User: The target is a DUF4258 domain-containing protein from Actinomycetota, possibly just one domain of it, and the binder is a nanobody.

Target sequence: MESEPIILDSAHRHGVTDAAMLHALRYPVRHFVQDDAMTMFIGPDETGILVEVGVIEWHGVIAIAHAMRPARSKYLR

Starting nanobody: QVQLVESGGGLVQAGGSLRLSCAASGSNSKIEAAGWYRQAPGKQRELVAAIINDAYIRYADSVKGRFTLSRDNAKNTVYLQMNSLKPEDTAVYYCNVYAGRFYWGQGTQVTVSS

A model of the two together, with the target as the first chain:
Amino acid sequence: MESEPIILDSAHRHGVTDAAMLHALRYPVRHFVQDDAMTMFIGPDETGILVEVGVIEWHGVIAIAHAMRPARSKYLR
Amino acid sequence: QVQLVESGGGLVQAGGSLRLSCAASGSNSKIEAAGWYRQAPGKQRELVAAIINDAYIRYADSVKGRFTLSRDNAKNTVYLQMNSLKPEDTAVYYCNVYAGRFYWGQGTQVTVSS
């Protein structure tokens, strides 16, 4: 991520802070692409807890559209 | 689940105006990003205008100054105001909306006669 992403309201649905989302994107431990063009990143927040962060690209703009803390266990295998 | 309703297409004389609407309804249907695309016969689909949040609006070079993208959050609707229409604007126009996932409209025909 070379520029700061836009954080959509939907990314706040589960109470994850902006700082946690951005830390996880800076230091991802894994990522994968989902069918609806979302890329899911798994990475730690500032305290070391793994967070899942869903990112979409919209005409050259990177946006965080989903986040959960802790990351769901199905993504940690 | 989100349902999209597109409206506003039709036949218009060159130099005229049309306003396209794309309204989203259903649970969790808040539009967070949207765009209008068009496809003329024999051509590739192209972006016309796109918006994300209230922060970024982008227009194709061919429509800048003539088309205006806007949204009405209370009605959960995105509009494309098309002014100074040209025969080259003739196409099927599609809205594409992000509201928890991406949704495509069915398309609406815009025909500009000379």
């Amino acid at each position: 991520m070379e520029s700061e992403p836009i954080i959509l309201d939907s990314a706040h649905r589960h109470g994850v802070t902006d700082a946690a989302m951005l830390h996880a994107l800076r230091y991802p431990v894994r990522h994968f692409v989902q069918d609806d063009a979302m890329t899911m990143f798994i990475g730690p927040d500032e305290t070391g807890i793994l967070v899942e962060v869903g990112v979409i690209e919209w005409h050259g703009v990177i946006a965080i559209a989903h986040a959960m803390r802790p990351a769901r266990s199905k993504y940690l295998r | 689940q989100v349902q999209l309703v597109e409206s506003g297409g039709g036949l218009v004389q060159a130099g005229g105006s049309l306003r396209l609407s794309c309204a989203a309804s259903g649970s969790n249907s808040k539009i967070e990003a949207a765009g209008w695309y068009r496809q003329a016969p024999g051509k590739q689909r192209e972006l016309v205008a796109a918006i994300i949040n209230d922060a970024y609006i982008r227009y194709a070079d061919s429509v800048k100054g003539r088309f205006t993208l806007s949204r009405d959050n209370a009605k959960n609707t995105v509009y494309l105001q098309m002014n100074s229409l040209k025969p080259e604007d003739t196409a099927v126009y599609y809205c594409n909306v992000y509201a928890g996932r991406f949704y495509w409209g069915q398309g609406t025909q815009v025909t500009v006669s000379s």

Where does the nanobody sit?

Reply: It covers a largely hydrophobic patch made of the target's strand residues I56, W58, V61 and A65 and loop residues I6, L8 and H59, with the helical D9 and S10 alongside. Numbering is sequential along each chain and follows no antibody scheme. All structures and binding changes here are computed predictions, not measurements.

User: Take the starting nanobody as the reference, to be replaced whenever a mutant does better. Assess whether G35W with N96L in the nanobody damages binding.

Reply: It does; predicted binding suffers severely. In the reference, G35 in CDR1 only grazes the target's W58, while N96 in CDR3 rests against it. The mutant cannot be placed on the target with confidence. Crowding around W58 is plausible, but the effects of the two substitutions cannot be separated.

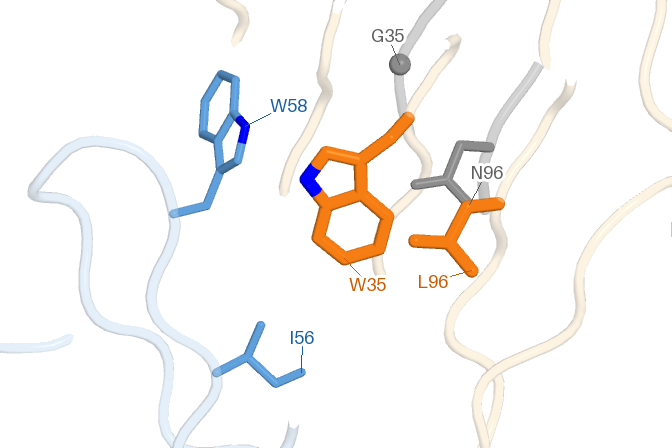
G35W and N96L near the target's I56 and W58, with old side chains gray, new ones orange and target residues blue. Dashes in these pictures mark polar contacts in a single prediction; the text follows the consensus of the predictions, so the two can differ.

User: Comment on whether Y98F favours or disfavours binding.

Reply: It does neither, by prediction. Y98 in CDR3 lies against the target's L8, I56 and A65, and phenylalanine keeps these contacts and adds M38. The hydroxyl seems dispensable on this hydrophobic surface. With no clear gain, the reference keeps Y98.

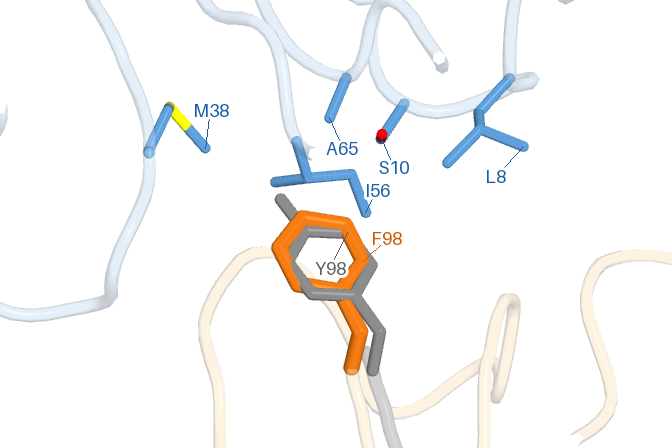
Y98F with the target's L8, S10, M38, I56 and A65.

User: Is the I52T mutant a stronger binder than the reference?

Reply: No, it is predicted to be weaker. I52 in CDR2 nestles among the target's L8, W58 and V61, and with threonine no reliable binding arrangement emerges. A smaller, more polar side chain probably suits these greasy neighbours less well.

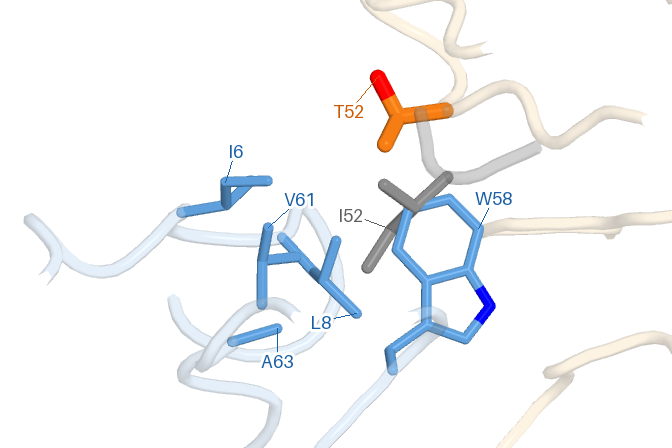
I52T with the target's I6, L8, W58, V61 and A63.

User: Does E32W together with I52E damage binding?

Reply: It does; modelled binding falls sharply. E32 in CDR1 touches the target's L8 and S10 and hydrogen-bonds to S10 and to the backbone of D9 and S10. Tryptophan is unlikely to reproduce that network, and glutamate at 52 brings charge to a hydrophobic patch. Either could be responsible, and the mutant's placement is too uncertain to tell.

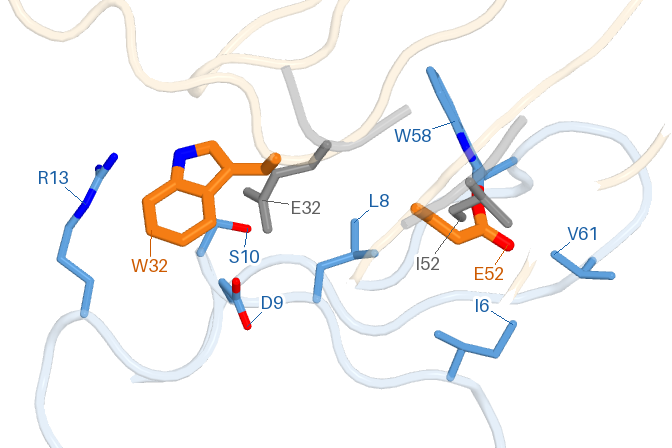
E32W and I52E with the target's I6, L8, D9, S10, R13, W58 and V61.

User: Does N96Q on its own favour or disfavour binding?

Reply: It favours binding in the prediction. Asparagine simply leans on the target's W58, whereas glutamine keeps that contact and adds a hydrogen bond to it. The extra methylene probably brings the amide within reach. This mutant becomes the reference.

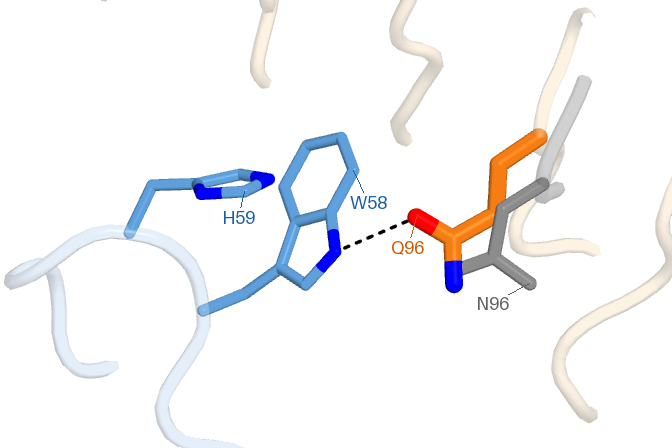
N96Q beside the target's W58 and H59.

User: Is the Y56W mutant stronger than this new reference?

Reply: Yes, it is computed to be stronger. In the current reference, the nanobody's Y56 in CDR2 contacts the target's V61. Tryptophan spreads across I6, H59 and V61, so its larger ring likely buries more of the site. Y56W is carried forward with N96Q.

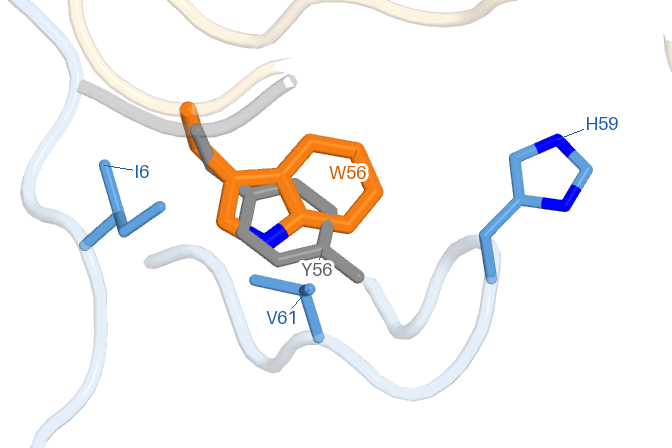
Y56W with the target's I6, H59 and V61.

User: Assess whether I52T damages binding in this background.

Reply: It does, and the predicted loss is large. I52 now contacts the target's I6, W58 and V61; threonine gives up V61 and picks up L8. The nanobody's W56 gains contact with W58, but the hydrogen bonds from E32 to S10 and from Q96 to W58 disappear. Isoleucine may therefore help seat the rest of the interface.

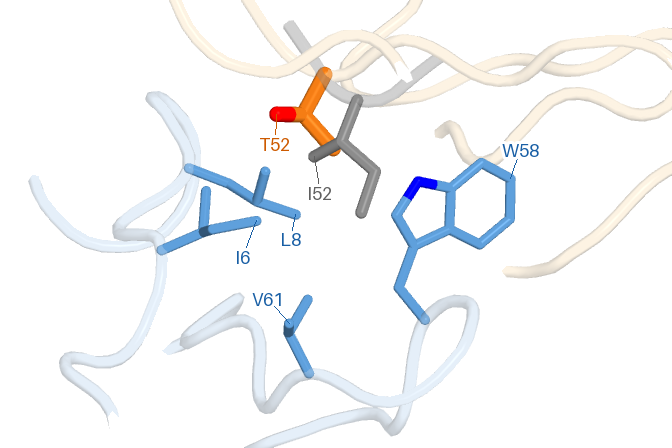
I52T with the target's I6, L8, W58 and V61.

User: Comment on whether G35S helps or hinders binding.

Reply: It hinders predicted binding. Where glycine hardly meets the target's W58, serine touches and hydrogen-bonds to both W58 and H59, and the backbone of the nanobody's A34 also bonds to W58. However, the nanobody's A50 shifts from W58 to H59, and Q96 loses its hydrogen bond. The new contacts seem to displace more useful ones.

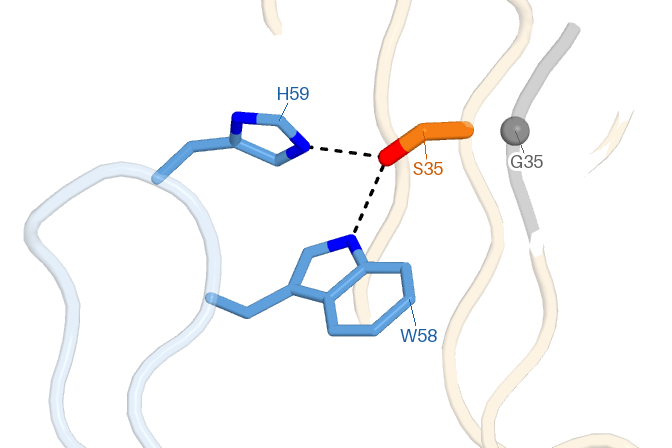
G35S beside the target's W58 and H59.

User: Is the G35F mutant a stronger binder than the reference?

Reply: No, it is predicted to be much weaker. Phenylalanine presses against the target's W58 and H59, but again the nanobody's A50 leaves W58 and the Q96 hydrogen bond breaks. That a polar and an aromatic side chain cause the same losses suggests W58 needs the room glycine leaves.

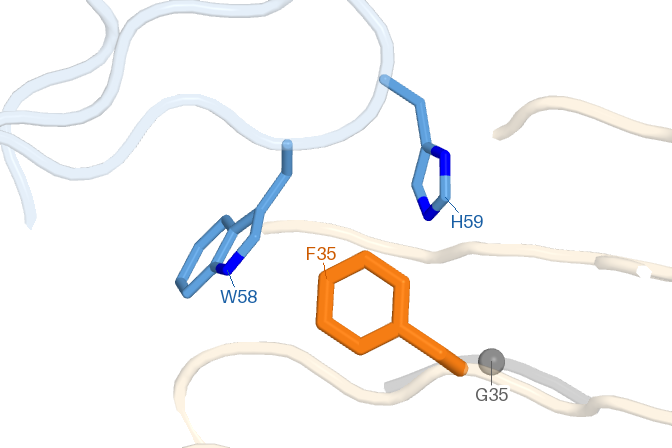
G35F beside the target's W58 and H59.

User: Does I52Y damage binding?

Reply: It does; computed binding suffers. Tyrosine retains isoleucine's contacts with the target's I6, W58 and V61, reaches A63, and hydrogen-bonds to the backbone of W58 and V61. These contacts do not explain the decline. Taken with threonine, the result suggests a preference for isoleucine's size and nonpolar character.

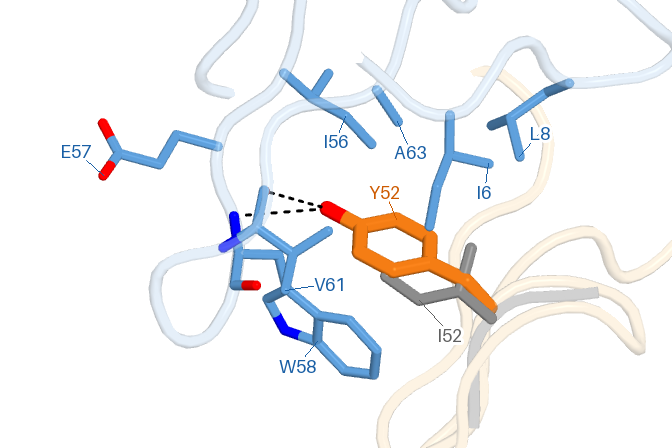
I52Y with the target's I6, L8, I56, E57, W58, V61 and A63.

User: Does Q96M favour or disfavour binding?

Reply: It strongly disfavours binding in the model. Methionine still lies against the target's W58, and the nanobody's framework residue Y37 gains contact there too, but the hydrogen bond from position 96 is gone. Similar length without the polar tip appears to be insufficient.

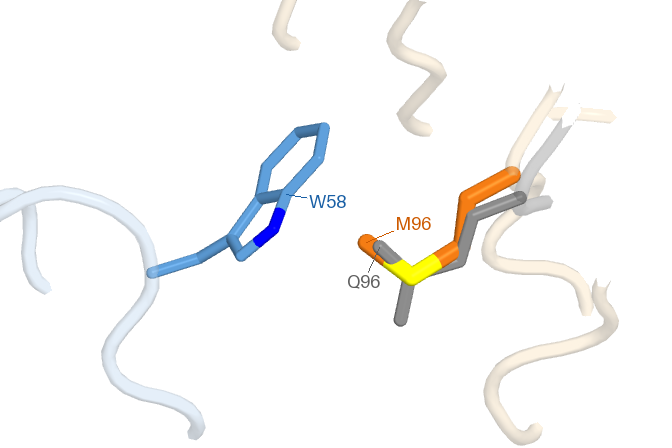
Q96M beside the target's W58.

User: Is the mutant with both A34N and N53A stronger than the reference?

Reply: Yes, the prediction is stronger binding. Position 34 in CDR1 only brushes the target's W58, before and after. N53 in CDR2 skims I6, I7 and L8, and alanine skims just L8. Such faint contacts leave the gain unexplained, and neither substitution can be credited alone. Both join the reference.

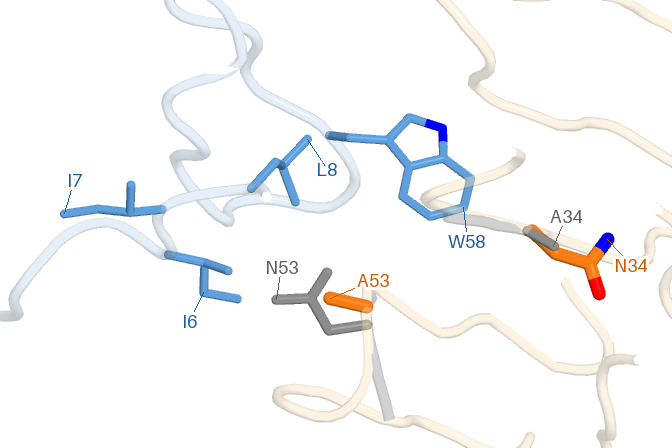
A34N and N53A with the target's I6, I7, L8 and W58.

User: Assess whether E32N damages binding.

Reply: It does; predicted binding drops steeply. Asparagine keeps only the contact with the target's L8, losing glutamate's hydrogen bonds to S10 and to the backbone of D9 and S10. It removes a negative charge close to D9, but that relief apparently counts for less than the bonds the longer carboxylate makes.

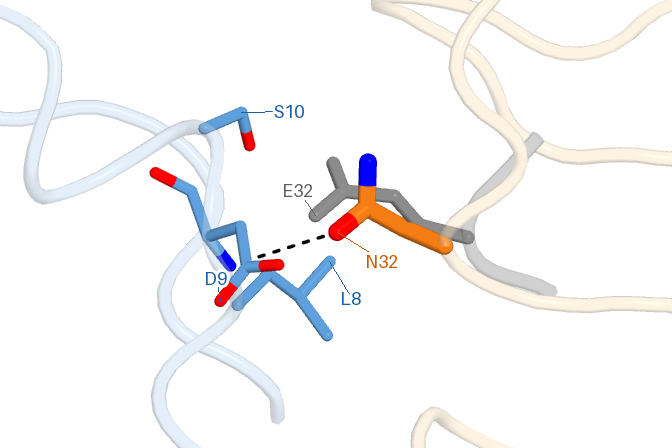
E32N with the target's L8, D9 and S10.

User: Comment on whether F102Y favours or disfavours binding.

Reply: It is predicted to disfavour binding heavily. F102 in CDR3 sits against the target's A37, I56 and W58. Tyrosine keeps W58 but exchanges the other two for D36, while the nanobody's I52 slips from I6 and V61 to L8. The hydroxyl probably fits this hydrophobic spot poorly and displaces the ring.

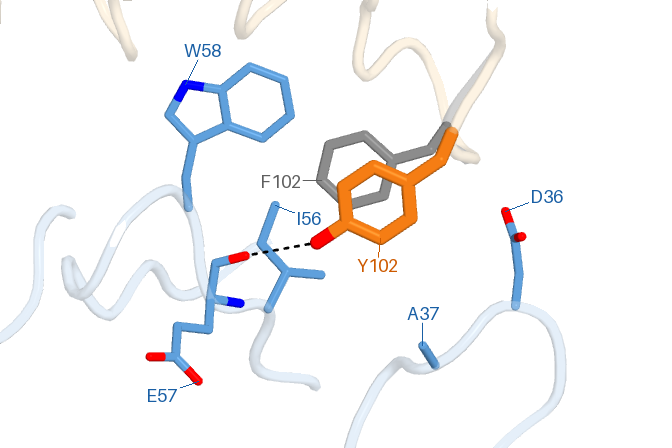
F102Y with the target's D36, A37, I56, E57 and W58.

User: Is the Q96H mutant a stronger binder than the reference?

Reply: No, weaker binding is expected. Histidine touches the target's W58 without making glutamine's hydrogen bond. Polarity alone seems inadequate, perhaps because the rigid ring cannot put an acceptor in the right place.

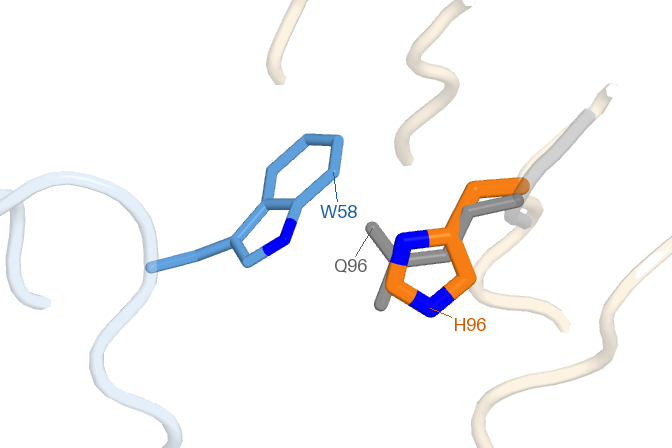
Q96H beside the target's W58.

User: Does Q96E damage binding?

Reply: It doesn't; modelled binding is about the same. Glutamate has glutamine's reach and preserves both the contact and the hydrogen bond with the target's W58. Since asparagine, methionine and histidine all lack that bond and fare worse than glutamine, a well-placed acceptor seems to matter more than charge. The reference keeps Q96.

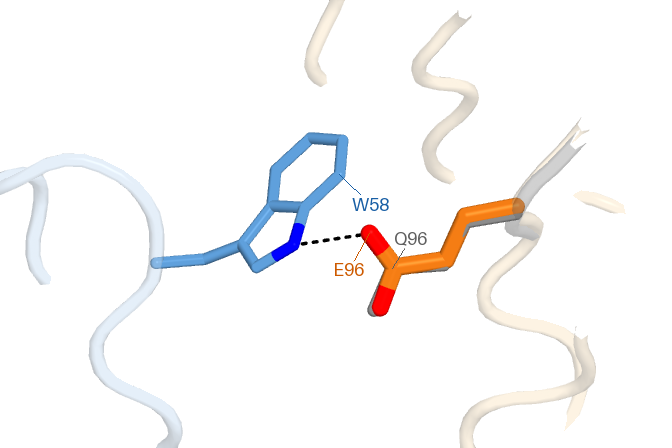
Q96E beside the target's W58.

User: Does G35N favour or disfavour binding?

Reply: It disfavours predicted binding by a wide margin. Unlike glycine, asparagine lies against the target's W58 and H59 and hydrogen-bonds to both. The nanobody's I51 backbone and W56 also engage W58, and I52 reaches L8. Yet Y37 loses its contact and hydrogen bond with H59, and A50 again leaves W58. A side chain here seems to disrupt its neighbours whatever bonds it adds.

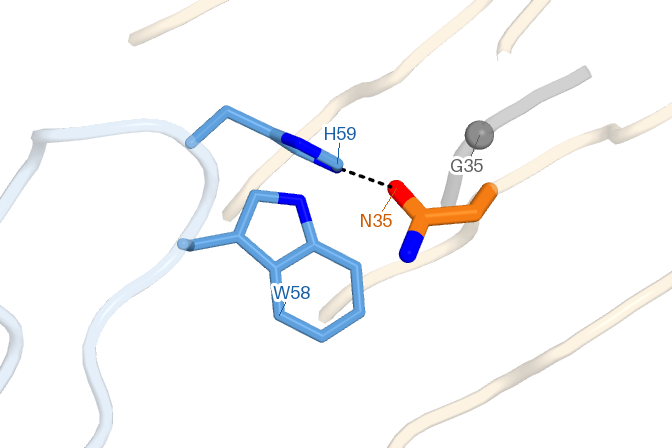
G35N beside the target's W58 and H59.

User: Which design is best overall?

Reply: The nanobody carrying A34N, N53A, Y56W and N96Q. It is predicted to bind far better than the start, and its interface is modelled with confidence.

Final nanobody: QVQLVESGGGLVQAGGSLRLSCAASGSNSKIEANGWYRQAPGKQRELVAAIIADAWIRYADSVKGRFTLSRDNAKNTVYLQMNSLKPEDTAVYYCQVYAGRFYWGQGTQVTVSS

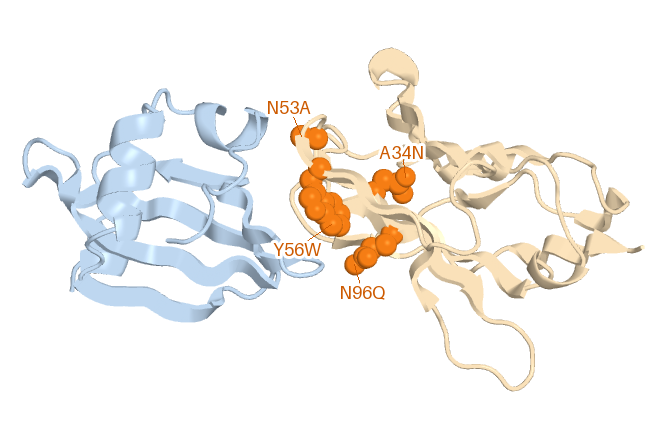
The whole final complex, with the target pale blue, the nanobody pale orange and side chains that differ from the start as orange spheres.

User: What does this target want from a binder?

Reply: The predictions favour a close fit around the target's W58, which the nanobody surrounds with A33, A50, I52, Q96 and F102. Position 96 does best with a long hydrogen-bond acceptor, glutamine or glutamate, and position 35 with glycine.

The hydrophobic surface nearby favours isoleucine at 52, tryptophan at 56 and phenylalanine at 102, with either tyrosine or phenylalanine at 98. At the polar edge, the nanobody's E32 bonds to the target's S10 and the adjoining backbone. K30 forms a salt bridge with the target's D9, and Y37 and L47 meet its H59, though none of these is tested by substitution. N34 and A53 are supported only as a pair.

The predictions argue against adding a side chain at 35, replacing I52 with threonine or tyrosine, putting a hydroxyl on F102, or giving up the hydrogen bonds at 32 and 96. Extra contacts are no guarantee of better predicted binding, especially when they disturb those already holding W58 and H59.